# Side-chain changes in a minibinder against a probable chorismate pyruvate-lyase

This site on a probable chorismate pyruvate-lyase asks a binder to handle two kinds of chemistry at once. Its strands present tyrosine and proline rings to be covered, interspersed with polar groups that need hydrogen-bond partners. Beside them, a helical region offers a leucine among two arginines and a histidine, so nonpolar packing has to coexist with positive charge.

The target sequence is: MTTPIPLARGWLPAAPSTLDPLRKYWLFRPGALTAGLRQLGHVRLRVLAEYPTGAPRDEADGMRIAAQSPVWVREVLMSIDGVDSVVARSLTPLRASHGVWQGMRRLLTRPLADMLYHDPGIHRSVFVCRRLAAGVPFHATAIARAPAGGPEPALWARRSAFWRAGQPLLVAECFLPAFWSLARAPVAPR

The starting design is a 66-residue minibinder: MTPEERGREIVALAERLASPNPEYVANLRRDATRRDPGFLARLARELGDDPDPDRVVEVIADVARA

Predicted complex (target, then binder):
């Protein structure tokens, strides 16, 4: 039995059939993204922002909370061998960030995945994906890290929700254009 | 300093803490003040002289919804 997907319009439970196999692989690769990134090179993480806000509708829907509910946001940039590769945005109810999800506030420069994948009390949804577009909250964060001055790149993201004691933690990860020059997939992609 | 003046300082702090989206706090304050002109003074009493930065936005949201 699978954990319910983080519901919101525009997020898909499977990659579009027109997407190339490399992108399909990375959007739905199981488990911690950082484990996969480390197979490509030396991963470094920089915290871009941590702040309280009202949950935008798209992300509130993914957490099954009311829009504009207070949430804690963490945004990070991960580089591989000095190449900016993945931007991530994570959200949890603000009250949960002082309780059930307080570990999110204590990570400093460590990946969120270190907290998530070693606790049997945490239940995880399947991944969903989408192409980011203006109007999607994560798009603003992601496009700020894309190269300026050219056509807007196609920015693909994956998202999942983690649940502990009834409290959500939403995680979205966007692959930046330079990532695709580094990326590899296993020899037998599905 | 009056409680209302202190309430305004608390809101200014919360807007700084909510960067890059300070409008969330501004909207909460506007909506709450419309319903209760005494909102800023009540907020100051709730948070006191040395508000915990980690609780300021949460308390504003809670008081604004009451």
């Amino acid at each position: 039995m699978t954990t319910p997907i983080p519901l919101a319009r525009g997020w898909l439970p499977a990659a579009p059939s027109t997407l190339d196999p490399l992108r399909k692989y990375w959007l739905f690769r199981p488990g911690a993204l950082t484990a996969g990134l480390r197979q490509l090179g030396h991963v470094r993480l920089r915290v871009l922002a941590e702040y309280p806000t009202g949950a935008p509708r798209d992300e509130a829907d993914g957490m099954r909370i009311a829009a504009q509910s207070p949430v804690w946001v963490r945004e990070v940039l991960m580089s591989i061998d000095g190449v900016d590769s993945v931007v991530a945005r994570s959200l949890t109810p603000l009250r949960a960030s002082h309780g059930v999800w307080q570990g999110m506030r204590r990570l400093l420069t460590r990946p969120l995945a270190d907290m998530l994948y070693h606790d049997p009390g945490i239940h995880r949804s399947v991944f969903v994906c989408r192409r980011l577009a203006a109007g999607v909250p994560f798009h603003a964060t992601a496009i700020a890290r894309a190269p300026a001055g050219g056509p807007e790149p196609a920015l693909w993201a994956r998202r999942s929700a983690f649940w502990r004691a009834g409290q959500p933690l939403l995680v979205a990860e966007c692959f930046l254009p330079a990532f695709w020059s580094l990326a590899r997939a296993p020899v037998a992609p599905r | 300093m009056t409680p209302e003046e202190r309430g305004r300082e608390i809101v200014a702090l919360a807007e700084r803490l909510a960067s890059p989206n300070p409008e969330y706090v501004a909207n909460l304050r506007r909506d709450a003040t419309r319903r209760d002109p005494g909102f800023l003074a009540r907020l100051a009493r709730e948070l006191g002289d040395d508000p915990d930065p980690d609780r300021v936005v949460e308390v504003i949201a809670d008081v604004a919804r009451a």

All structures and binding effects here are computed predictions, and experiments could show something different.

At the start, binder loop residues P20 and N21 meet the strands, the proline lying against target Y51 and the asparagine hydrogen-bonding to target T53. Binder Y24, in helix 2, covers target T53 and G54 and bonds to the backbone of Q68. From binder helix 4, V57 sits against target P52 and L94, and A61 against target P70. The same helix supplies acids, with D54 pairing with target R105, and E58 and D62 with target R95. Each variant is made from, and compared with, the best design so far, the incumbent.

1. A18S, in binder helix 1, gives a predicted gain. Alanine only grazes target Y51 and P52, and serine does the same, so the contacts do not explain the improvement. Serine adds a hydroxyl with little extra bulk, which may suit a position close to the polar backbone of a strand. This variant becomes the incumbent, and S18 is carried forward.

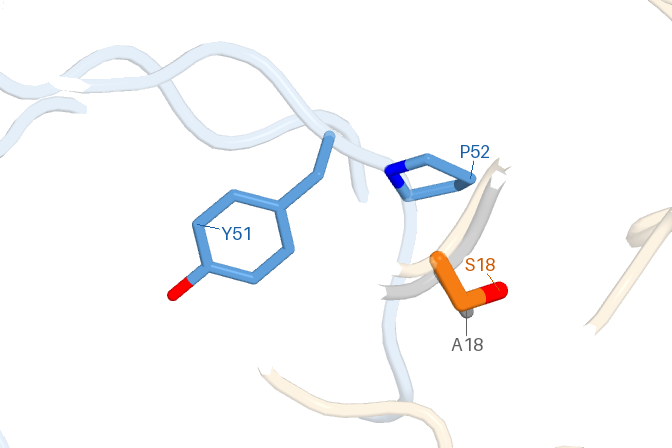
A18S beside target Y51 and P52, with the old side chain in gray, the new one in orange and target residues in blue. Dashes in these pictures mark polar contacts in a single prediction; the text follows the consensus of the predictions, so the two can differ.

2. With L17V, Y24L and V57A together, predicted binding is much weaker. In the incumbent, binder L17 brushes target Y51 and P52, Y24 lies across target T53, G54 and Q68, and V57 contacts target P52 and L94. All three side chains shrink, and the tyrosine's hydrogen-bonding ability goes too. The variant cannot be placed reliably on the target, so lost packing is a plausible cause, but no single change can be blamed.

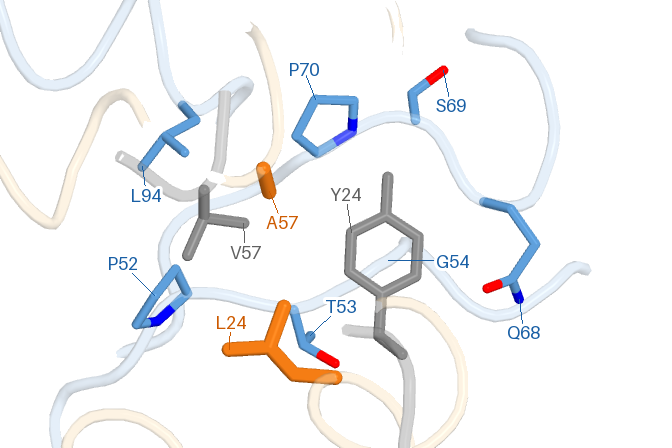
Y24L and V57A overlaid on the incumbent's pose, with target P52, T53, G54, Q68, S69, P70 and L94.

3. S18L is predicted to destabilize the complex severely. The binder's serine makes only glancing contact with target Y51 and P52, and with leucine no dependable binding geometry emerges. Since alanine and serine are both accommodated, the likeliest reading is that this part of helix 1 has too little room for a large, branched side chain.

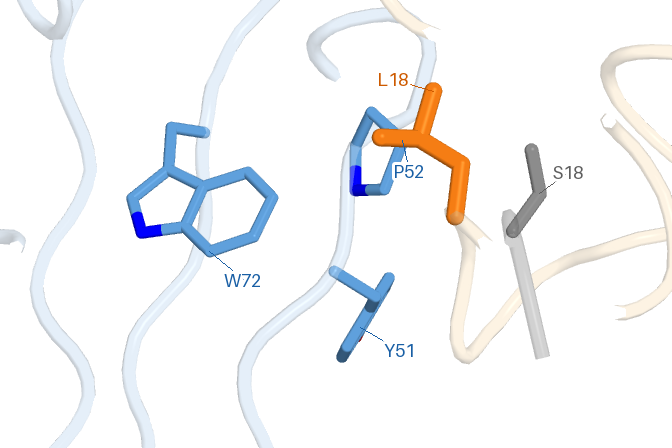
S18L superimposed on the incumbent's pose near target Y51, P52 and W72.

4. The modelled interaction gets weaker with E58D, in binder helix 4. Glutamate lies along target R95 and forms a salt bridge with it. Aspartate, one methylene shorter, instead contacts target L94 and H98 and hydrogen-bonds to the histidine. Meanwhile binder D54 loses its packing against H98, and binder Y24 picks up target P70. The charge is unchanged, so reach seems to matter, and the new contacts apparently do not repay those given up.

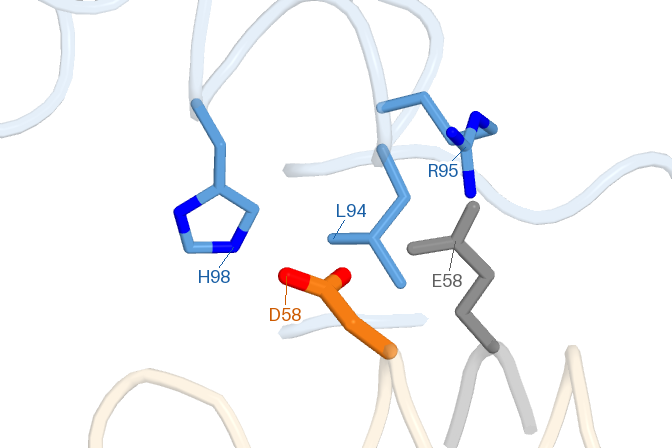
E58D with target L94, R95 and H98.

5. P20L brings a large predicted loss. The binder's loop proline rests against target Y51, whereas the leucine variant has no trustworthy placement. Proline both restricts the backbone and offers a compact ring that sits well on an aromatic face. Leucine keeps the nonpolar character but neither of those features, suggesting that hydrophobicity alone is insufficient here.

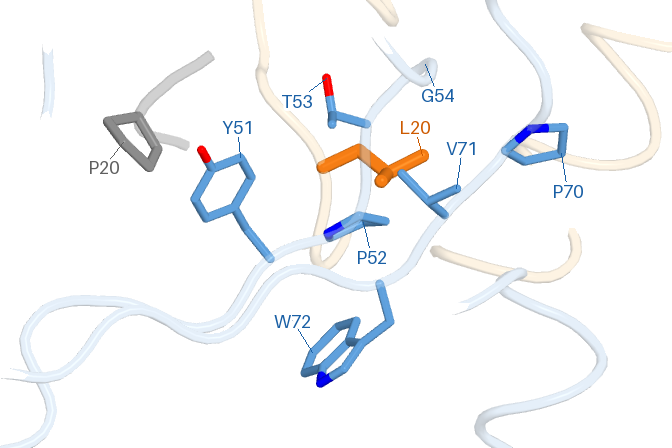
P20L set on the incumbent's pose among target Y51, P52, T53, G54, P70, V71 and W72.

6. Combining L17W, N21Q and D62Q is predicted to diminish binding sharply. Beforehand, binder L17 skims target Y51 and P52, N21 hydrogen-bonds to target T53, and D62 is only in marginal contact with target R95. The new complex is too uncertain to read. Tryptophan could crowd the strand, the longer amide at 21 could misplace the hydrogen bond, and D62Q removes a negative charge near an arginine, but these effects cannot be separated.

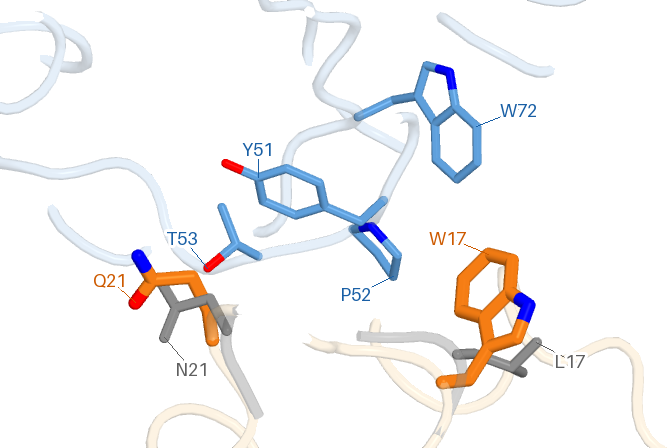
L17W and N21Q near target Y51, P52, T53 and W72.

7. Predicted binding is far weaker for L17M, P20A and V57I. These changes alter the binder's light contact with target Y51 and P52, its proline against Y51, and its valine against target P52 and L94. No convincing arrangement of the two proteins results. Given P20L, removal of the proline is a reasonable suspect, although this variant does not isolate it.

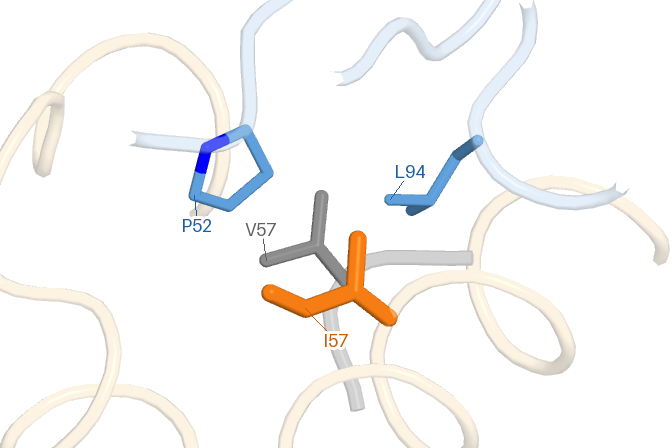
V57I beside target P52 and L94.

8. D54E, R55K and A61F, all in binder helix 4, produce a predicted loss. Binder E54 keeps the salt bridge to target R105 and has a hydrogen bond to target H98, but lacks the aspartate's packing and backbone hydrogen bond with that histidine. Binder R55 sits near the like-charged target R95, while K55 makes no persistent contact. Binder F61 packs against target S69 and P70, where alanine hardly reaches P70. Added packing and less repulsion both look helpful, so the altered fit at H98 or the bulk of the ring may outweigh them.

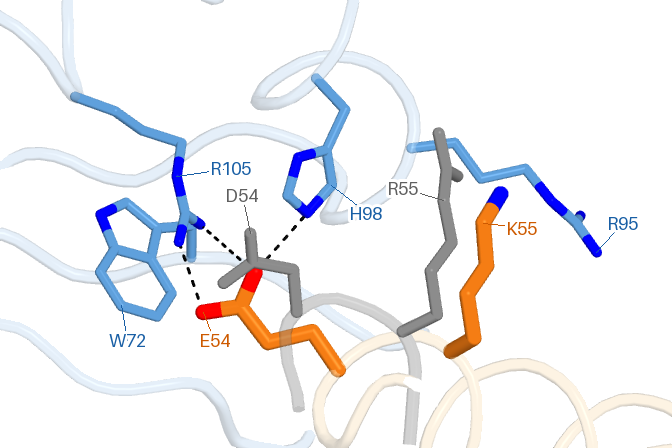
D54E and R55K with target W72, R95, H98 and R105.

9. Y24L on its own makes the modelled interaction much weaker. The binder's tyrosine spreads over target T53, G54 and Q68 and hydrogen-bonds to the Q68 backbone, while the leucine variant finds no well-defined position. A flat ring probably suits the surface over a glycine, and leucine offers neither that shape nor a hydroxyl. This change alone could account for the loss in variant 2, though that does not clear its companions.

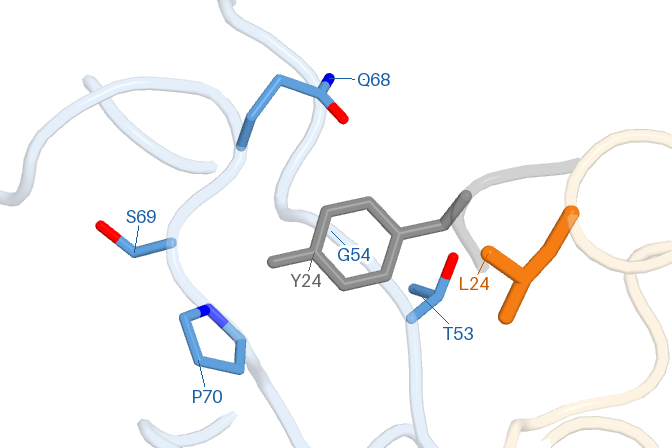
Y24L overlaid on the incumbent's pose, with target T53, G54, Q68, S69 and P70.

10. A large predicted loss follows from L17A, S18N and P20G. In the incumbent, binder L17 and S18 sit at the fringe of target Y51 and P52, with P20 against the tyrosine. The variant's own contacts cannot be assigned with confidence. It trims one side chain, enlarges a neighbor that seems short of space and loosens the loop, any of which might disturb the fit to the strand.

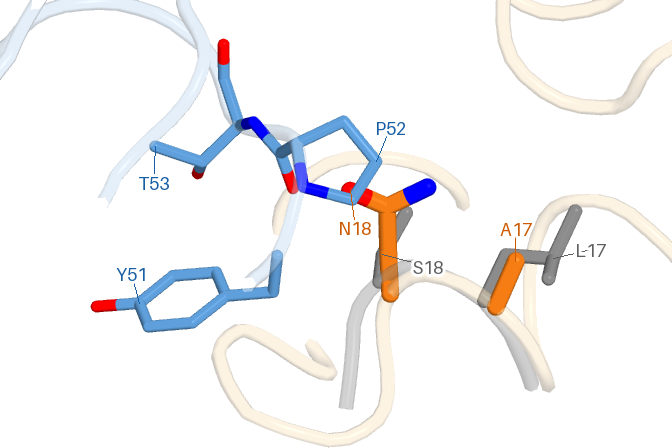
S18N and L17A placed on the incumbent's pose by target Y51, P52 and T53.

11. P20G alone is predicted to destabilize the complex greatly. Glycine has no side chain to replace the ring against target Y51, and the model no longer settles on a binding mode. It also gives the binder's loop much more freedom, which should raise the cost of ordering it. With both leucine and glycine faring badly, proline's particular shape and rigidity appear to be what counts.

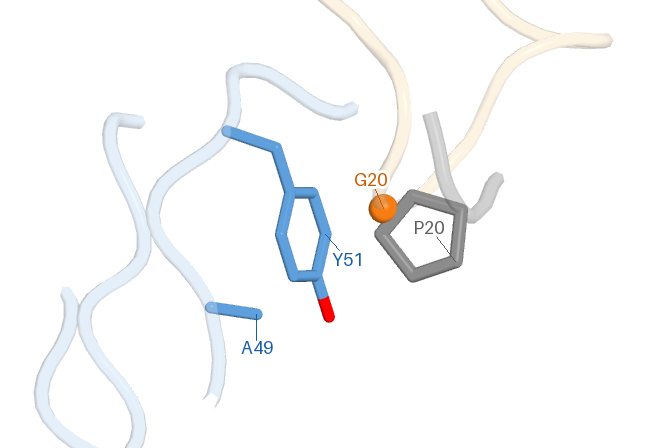
P20G with target A49 and Y51.

12. For E58A, predicted binding is much weaker. Truncating this binder residue removes both the carboxylate that pairs with target R95 and most of the chain that lies along it, and the resulting complex is poorly defined. Aspartate costs less than alanine, which suggests that a shorter acid retains part of what glutamate provides. Whether that part is charge or packing remains open.

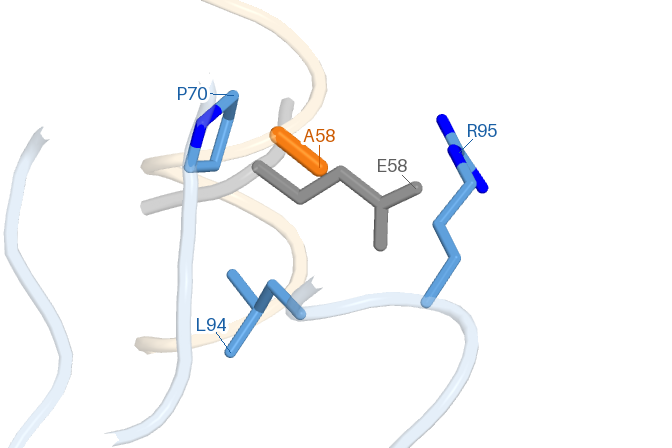
E58A near target P70, L94 and R95.

13. The modelled interaction gets far weaker with S19P, P20D and R55V. Originally, binder S19 just reaches target Y51, P20 rests on it, and R55 lies close to target R95. No reliable picture of the new contacts is available. Moving the proline one place earlier probably reshapes the loop and leaves a carboxylate facing an aromatic ring. Any benefit from removing the repulsion between arginines is hidden in the combination.

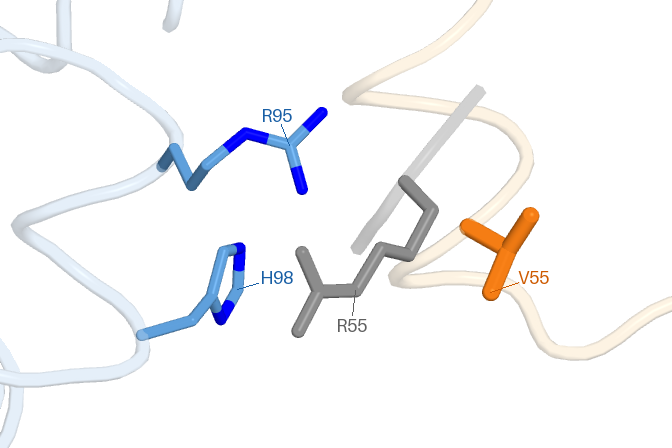
R55V superimposed on the incumbent's pose, with target R95 and H98.

14. V57I by itself leaves predicted binding essentially unchanged, and the incumbent stays. Isoleucine keeps the valine's contacts with target P52 and L94 and adds target P70. Binder D54 gains packing against L94 and exchanges its backbone hydrogen bond to target H98 for another hydrogen bond to that residue, while binder E58 loses its salt bridge to target R95. These shifts may roughly cancel. The tolerance also points to L17M, P20A or the combination as the trouble in variant 7.

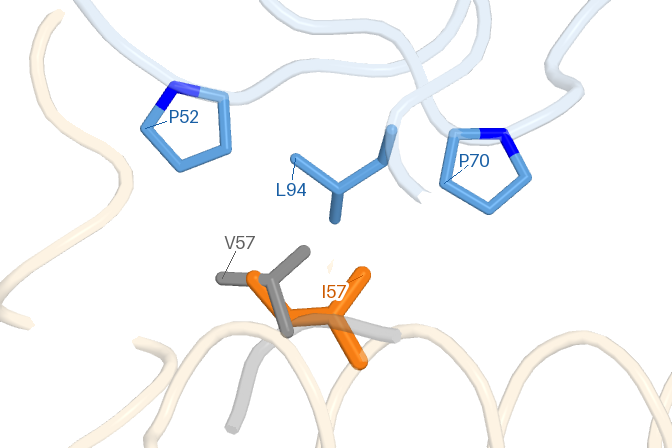
V57I with target P52, P70 and L94.

15. L17I, N21D and P51D together are predicted to boost binding greatly, making this variant the incumbent. Binder I17 packs against target P52, which leucine only grazes, and D21 preserves the hydrogen bond to target T53. Binder loop position 51 has no lasting target contact as either proline or aspartate. The pose also shifts: binder D54 gains target L94 and trades its backbone hydrogen bond to H98 for a different one, binder V57 reaches target T53, and binder Y24 loses both its packing and its hydrogen bond with target Q68. Closer packing by the β-branched isoleucine may help, as may extra negative charge facing a site with two arginines, but no change is isolated.

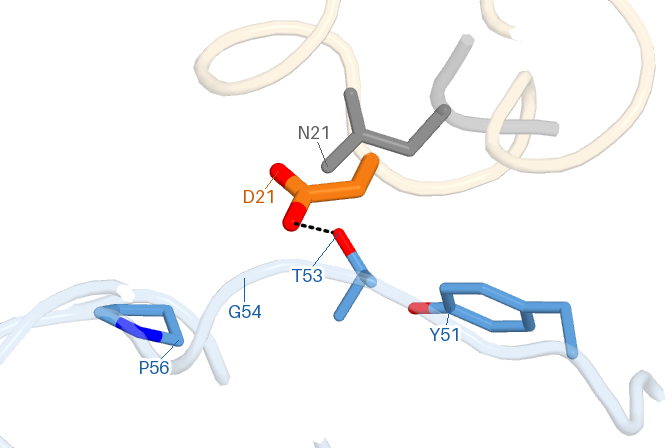
N21D with target Y51, T53, G54 and P56.

The best design overall is variant 15, which carries L17I, A18S, N21D and P51D and is predicted to bind much more strongly than the starting design.

Its sequence is: MTPEERGREIVALAERISSPDPEYVANLRRDATRRDPGFLARLARELGDDDDPDRVVEVIADVARA

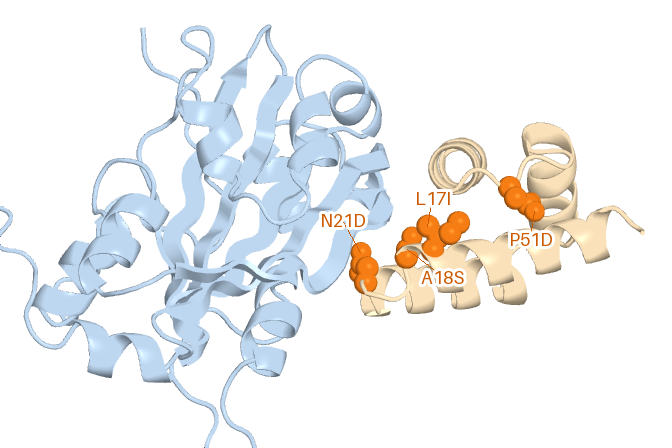
The whole final complex, with the target in pale blue, the binder in pale orange and side chains that differ from the start as orange spheres.

Along the target's strands, the predictions favor a closely fitted set of binder side chains. Proline at 20, against target Y51, and tyrosine at 24, over target G54, have the clearest support from single changes. Position 18 does best small and polar, and in the final model its serine hydrogen-bonds to the backbone of target P52. Isoleucine at 17 against P52, aspartate at 21 bonding to target T53, and aspartate at binder position 51 are favored as a group.

On binder helix 4, the predictions favor keeping aspartate at 54 for target H98 and R105, valine or isoleucine at 57 for target P52, and glutamate at 58. That glutamate ends up against target P70 and L94, so its length may matter apart from any salt bridge to R95. Alanine at binder position 61 suffices to meet P70. The changes to avoid in the binder are adding bulk at 18, replacing the proline at 20, exchanging the ring at 24 for leucine and shortening the side chain at 58.